Biochemist: The target is a DUF2187 domain-containing protein from Latilactobacillus: MTINVGDLVRCQANEMMTEPYLGKVLEKCEETVHVLILNYMPNDRFIVHELMQQIIVNSQQICRISLTRVAG

The starting antibody Fv, numbered sequentially along its heavy (H:) and light (L:) chains, is: VH: EVQLVQSGAEVKKPGSSVKVSCKASGGTFENVAISWVRQAPGQGLEWMGAILPDLGYANYAQKFQGRVTITADESTSTAYMELSSLRSEDTAVYYCARDKFRIFYIAYWGQGTLVTVSS VL: NFMLTQPHSVSESPGKTVTISCTRSSGSIGSSFVQWYQQRPGSAPTTVIYENDLRPSGVPDRFSGSIDSSSNSASLTISGLKTEDEADYYCQSYDLFDFIIIFGGGTKLTVL

Modelled complex:
Amino acid sequence: MTINVGDLVRCQANEMMTEPYLGKVLEKCEETVHVLILNYMPNDRFIVHELMQQIIVNSQQICRISLTRVAG
Amino acid sequence: EVQLVQSGAEVKKPGSSVKVSCKASGGTFENVAISWVRQAPGQGLEWMGAILPDLGYANYAQKFQGRVTITADESTSTAYMELSSLRSEDTAVYYCARDKFRIFYIAYWGQGTLVTVSS
Amino acid sequence: NFMLTQPHSVSESPGKTVTISCTRSSGSIGSSFVQWYQQRPGSAPTTVIYENDLRPSGVPDRFSGSIDSSSNSASLTISGLKTEDEADYYCQSYDLFDFIIIFGGGTKLTVL
């Protein structure tokens, strides 16, 4: 599934985030994606504050979240 | 400080629909969810659904799926909840509620809108 | 998804301490943050605890929140009880990826 700027994504745990987290795609590069962290599990509270809610992750470690779309 | 101001009380007949508005001041809808929560007389809080206006995503509690529609107009900073096929059991105070810093952290509540469904 | 179970009512005397529990039915209480709301009769709810244990500005430090993994529950503790604390209290959590918010059933606190 193609990932686009503005998409809501589930992000896998990695070296920094120990649990899965919810994000919004801010910017997309060839192999990486810049993500705004919208919510996260309590175990990662400290690191999210250190990251100021922003992280660059491998594009293969995120997927688009399926939600009911509402025409705006 | 964000303030949420809701539309006035409504009296409805069974089988009709109601649309409640919720206007926000002092903040934007960017990266926050707007939830709708109802409370029947003498009962607890019941989440109905939420929208992320800037992302165009909405989700509804299973109980209300098919009867509730939640929308938003970012240009007027106003969210709407429409509940169709009203029954007497839908008599309740309906609140809009908004996140502060993270989605699913409800920090701001509207004043509530009483919807009475009676014959 | 899961349910959050609270006692229907609790009571305690002014000056004493009360603890209101919020038990999660499935999955770990530690997998999402817990918020607590106070609701006085005729009023909208207001937040007294967010992110398990943090207080919004203006909430007295006699309100505290905690998590107990062994009982899979969250707790709201109010020390130095005042008659003005008499209200309904709701815990709230969520399912992060199903985009679902879950409220506890509510607890009526009576200050005798």

Structural biologist: All structures and binding effects here are computed predictions, not measurements.

Biochemist: What does H:Y57R + H:R102Q do in the first round?

Structural biologist: It is predicted to be neutral, so the starting design remains the parent. H:Arg57 loses the tyrosine's hydrogen bond to target Arg69 and puts a like charge beside it. H:Gln102 touches target Asn39 and Tyr40 but gives up the hydrogen bond to Tyr40. Neither bond appears essential.

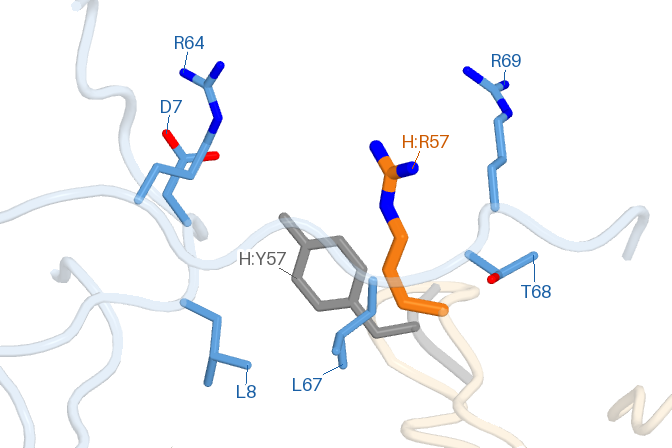
H:Y57R near target Leu67 and Arg69, with the old side chain gray, the new one orange and target residues blue. The close-ups each come from a single predicted structure, whose polar contacts are dashed; the discussion ignores those that don't recur across predictions.

Biochemist: And H:G56W + L:L54Y?

Structural biologist: Predicted binding is essentially unchanged, and neither is kept. H:Trp56 adds contacts with target Ala71 and Gly72, and L:Tyr54 hydrogen-bonds to target Arg45, without evident benefit.

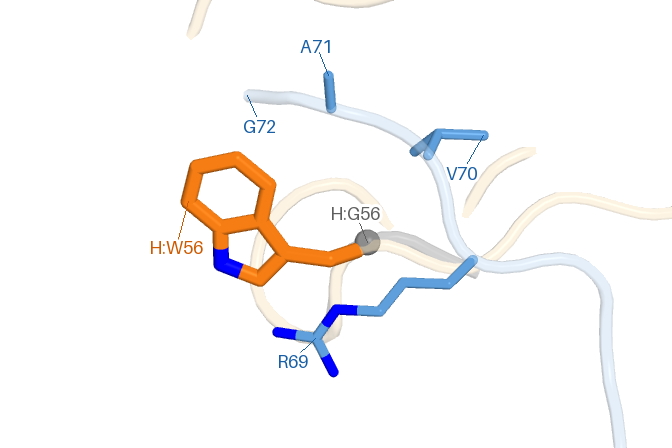
H:G56W beside target Val70, Ala71 and Gly72.

Biochemist: What about H:L55E + L:L96Y?

Structural biologist: That variant is less likely to bind, by the model, so the parent stays. H:Glu55 forms a salt bridge with target Lys24. L:Tyr96 reaches the target's Pro20 backbone but leaves Leu22. Burying a charge in place of leucine may cost more than the bridge returns, though either substitution could be responsible.

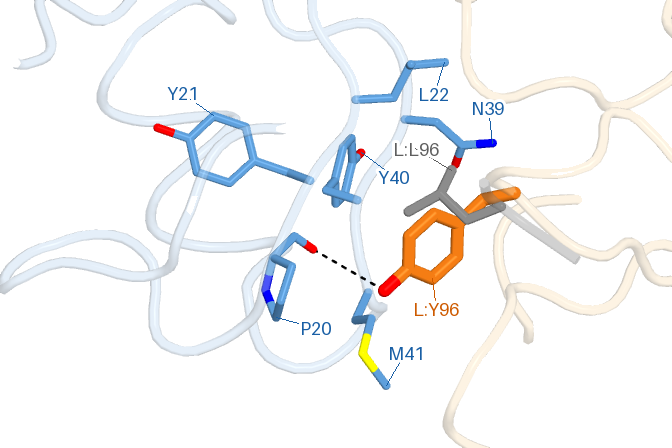
L:L96Y among target Pro20, Leu22, Asn39 and Met41.

Biochemist: How does H:R102G + L:L96M fare?

Structural biologist: It is predicted to be beneficial and becomes the parent. L:Met96 keeps leucine's contacts with target Leu22 and Asn39 and adds Tyr40 and Met41, while H:Gly102 surrenders arginine's hold on Tyr40. Flexible methionine may fit this surface better, but its effect cannot be separated from the glycine's.

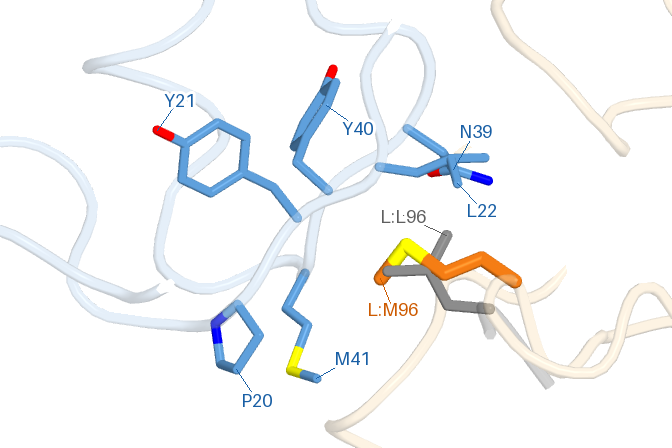
L:L96M with target Leu22, Asn39, Tyr40 and Met41.

Biochemist: What happens with H:L55F + H:Y105Q?

Structural biologist: By the model, binding becomes more likely, and both carry forward. H:Phe55 retains target Leu8 and Lys24 and trades Gly6 for Asp7 and Leu38, so the broader ring plausibly covers these strands better. H:Gln105 hydrogen-bonds to target Asn39, which tyrosine only grazes. Either could contribute.

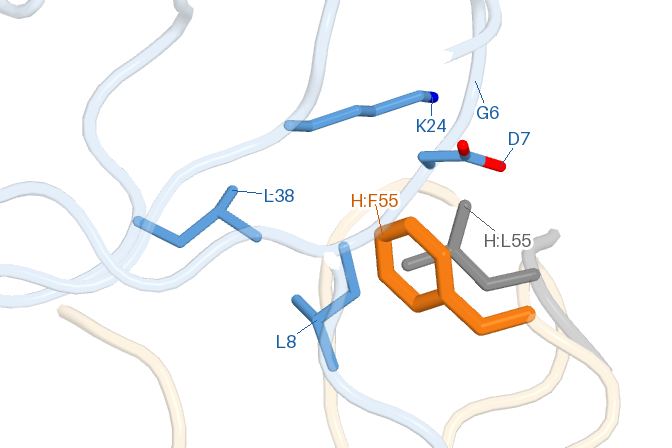
H:L55F against target Asp7, Leu8, Lys24 and Leu38.

Biochemist: And H:F55L + H:Y57D?

Structural biologist: The prediction is neutral, leaving the parent in place. H:Leu55 keeps only target Leu8. Where H:Tyr57 simply rests on target Leu67, aspartate hydrogen-bonds to Ser66, Thr68 and nearby backbone. A loss and a gain may be cancelling.

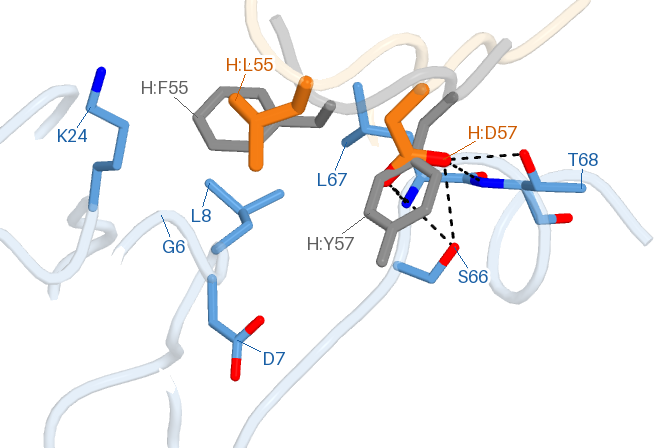
H:F55L + H:Y57D near target Leu8, Ser66, Leu67 and Thr68.

Biochemist: What comes of H:N31F + H:F104A?

Structural biologist: Binding is about as likely, by the model, so neither is retained. H:Phe31 swaps a hydrogen bond to target Lys24 for packing against Lys24 and Leu36, perhaps an even exchange. H:Phe104 has no stable contact to lose.

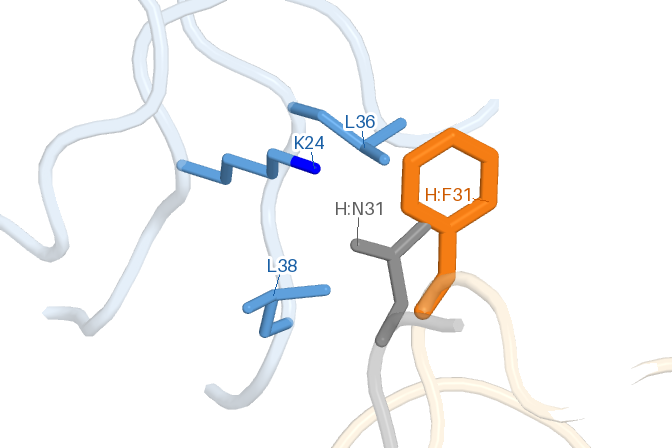
H:N31F beside target Lys24, Leu36 and Leu38.

Biochemist: How about H:Y57D + H:A107Y + L:E51K?

Structural biologist: This round is predicted to be beneficial and supplies the new parent. H:Asp57 hydrogen-bonds to target Ser66 and the Leu67 backbone, now with H:Phe55 present. H:Tyr107 makes no lasting contact. L:Lys51 keeps a backbone hydrogen bond to target Arg45 but loses glutamate's salt bridge there and its bond to Tyr40. The aspartate offers the most visible explanation, but it is not isolated.

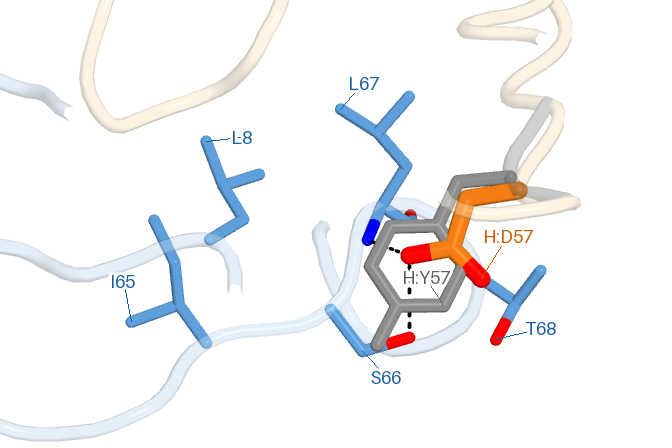
H:Y57D alongside target Ser66, Leu67 and Thr68.

Biochemist: What does H:F55W + H:N59V do?

Structural biologist: It is predicted to be neutral, and the parent stands. H:Trp55 covers much the same patch as phenylalanine and hydrogen-bonds to the target's Gly6 backbone, suggesting either ring fits. H:Val59 touches target Ala71 instead of Leu67.

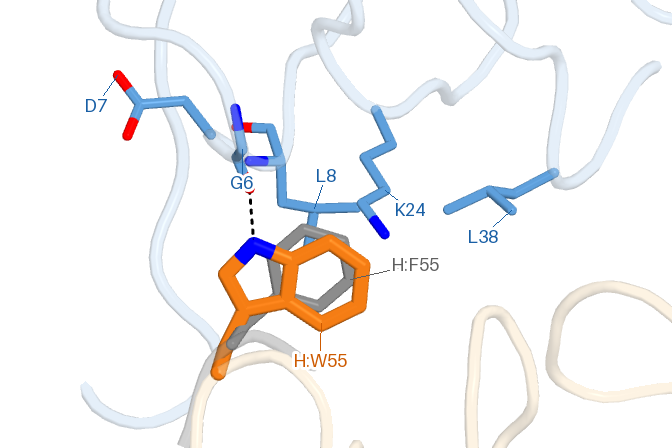
H:F55W with target Gly6, Leu8, Lys24 and Leu38.

Biochemist: And H:E30N + H:D57M?

Structural biologist: The model sees little difference, so both are set aside. H:Asn30 loses the salt bridge to target Lys24, and H:Met57 lies against target Leu67 without aspartate's hydrogen bonds. That cautions against crediting H:Asp57 alone for the earlier gain.

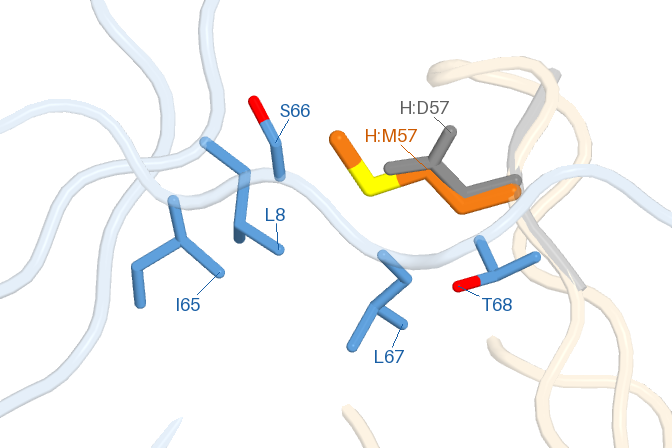
H:D57M near target Ser66 and Leu67.

Biochemist: What about L:G30V + L:N52F?

Structural biologist: Neutral is the prediction, with no change of parent. L:Val30, like glycine, only brushes target Pro42. L:Phe52 settles against that proline, apparently adding little.

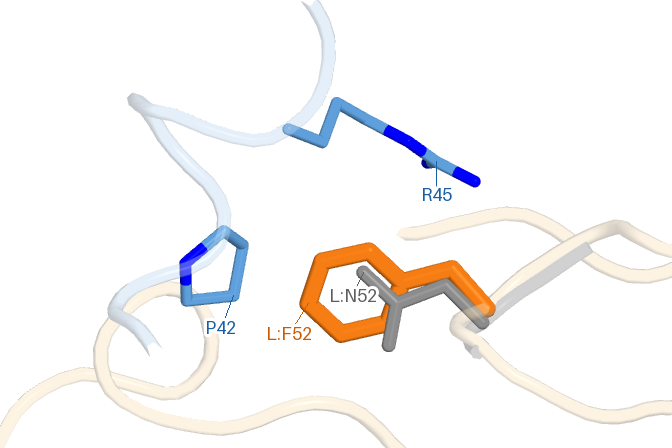
L:N52F beside target Pro42 and Arg45.

Biochemist: How does H:L52T + H:F55Q + L:F33I turn out?

Structural biologist: It is predicted to be strongly deleterious and is dropped. H:Thr52 still touches target Leu67. H:Gln55 hydrogen-bonds to the target's Gly6 backbone but packs only against Leu8. L:Ile33 keeps target Pro42 while losing Tyr40 and Arg45. Removing two aromatic rings probably strips packing from separate patches.

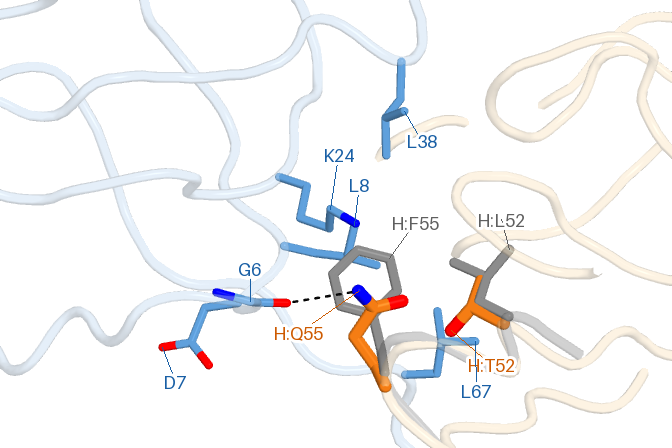
H:L52T + H:F55Q among target Gly6, Leu8, Lys24 and Leu67.

Biochemist: And L:S31L + L:I100K?

Structural biologist: Predicted binding holds level, and the parent is unchanged. Before and after, both positions merely skim the target, the first near Met41 and Pro42, the second near its C-terminus.

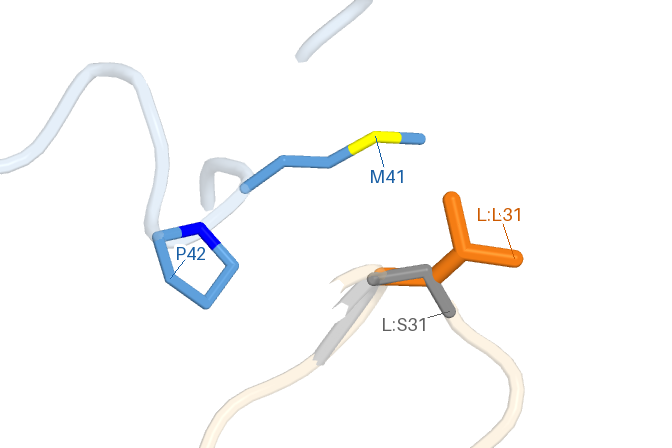
L:S31L near target Met41 and Pro42.

Biochemist: What happens with H:L52Q + L:F33L?

Structural biologist: By the model, this variant is far less likely to bind, and it is discarded. H:Gln52 largely lets go of target Leu67, and L:Leu33 keeps target Tyr40 and Pro42 but loses Arg45. Leucine lacks the flat aromatic face that suits arginine. Both large losses replace H:Leu52 and L:Phe33 together, so either or both may matter.

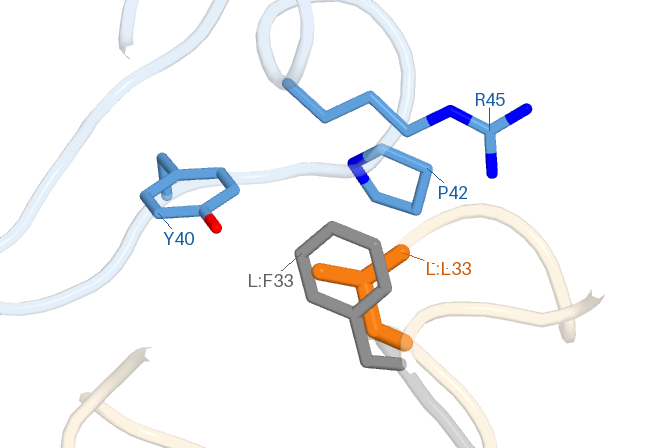
L:F33L with target Tyr40, Pro42 and Arg45.

Biochemist: What about L:S31V + L:F99Y?

Structural biologist: The pair is predicted to be neutral and is not adopted. L:Val31 stays peripheral, and L:Tyr99 meets target Ile65 and Leu67 just as phenylalanine does.

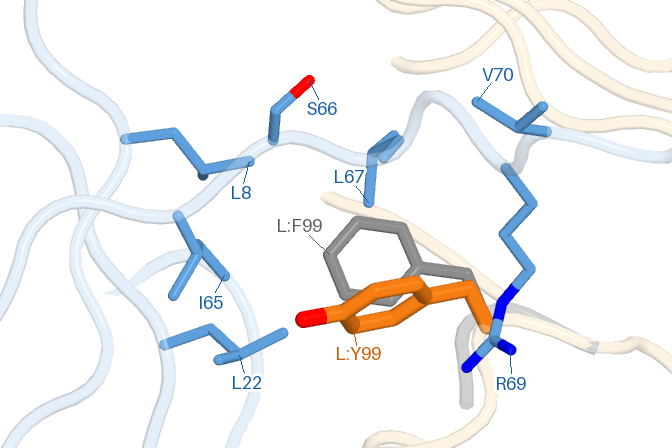
L:F99Y against target Ile65 and Leu67.

Biochemist: Which design is best overall?

Structural biologist: The parent from round eight, carrying H:L55F + H:Y57D + H:R102G + H:Y105Q + H:A107Y + L:E51K + L:L96M. By the model, it is far more likely to bind than the start, and its interface is confidently predicted. Its sequence is: VH: EVQLVQSGAEVKKPGSSVKVSCKASGGTFENVAISWVRQAPGQGLEWMGAILPDFGDANYAQKFQGRVTITADESTSTAYMELSSLRSEDTAVYYCARDKFGIFQIYYWGQGTLVTVSS VL: NFMLTQPHSVSESPGKTVTISCTRSSGSIGSSFVQWYQQRPGSAPTTVIYKNDLRPSGVPDRFSGSIDSSSNSASLTISGLKTEDEADYYCQSYDMFDFIIIFGGGTKLTVL

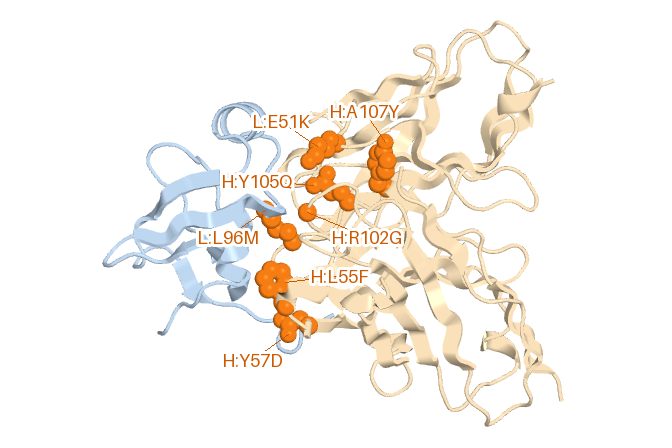
The final complex, with the target pale blue, the binder pale orange and side chains differing from the start as orange spheres.

Biochemist: So what does this target want from a binder?

Structural biologist: The predictions favor broad nonpolar packing: an aromatic ring at H:55 over target Leu8, Lys24 and Leu38, L:Phe33 against target Tyr40, Pro42 and Arg45, H:Leu52 on target Leu67, and flexible L:Met96 spanning target Leu22 and Met41. H:Phe101, L:Phe97 and L:Phe99 extend that coverage.

Polar contacts complete the modelled interface. H:Ile103 pairs its backbone with target Leu38, while H:Asp54 and L:Asp53 form salt bridges with target Lys24 and Arg45, respectively, although no round varies these three. Aspartate suits H:57, but methionine appears tolerated.

The predictions argue against replacing H:Leu52 and L:Phe33 together and against combinations placing glutamate or glutamine at H:55, and extra bulk at the rim offers little. Because every round combines substitutions, these preferences at single positions remain inferences.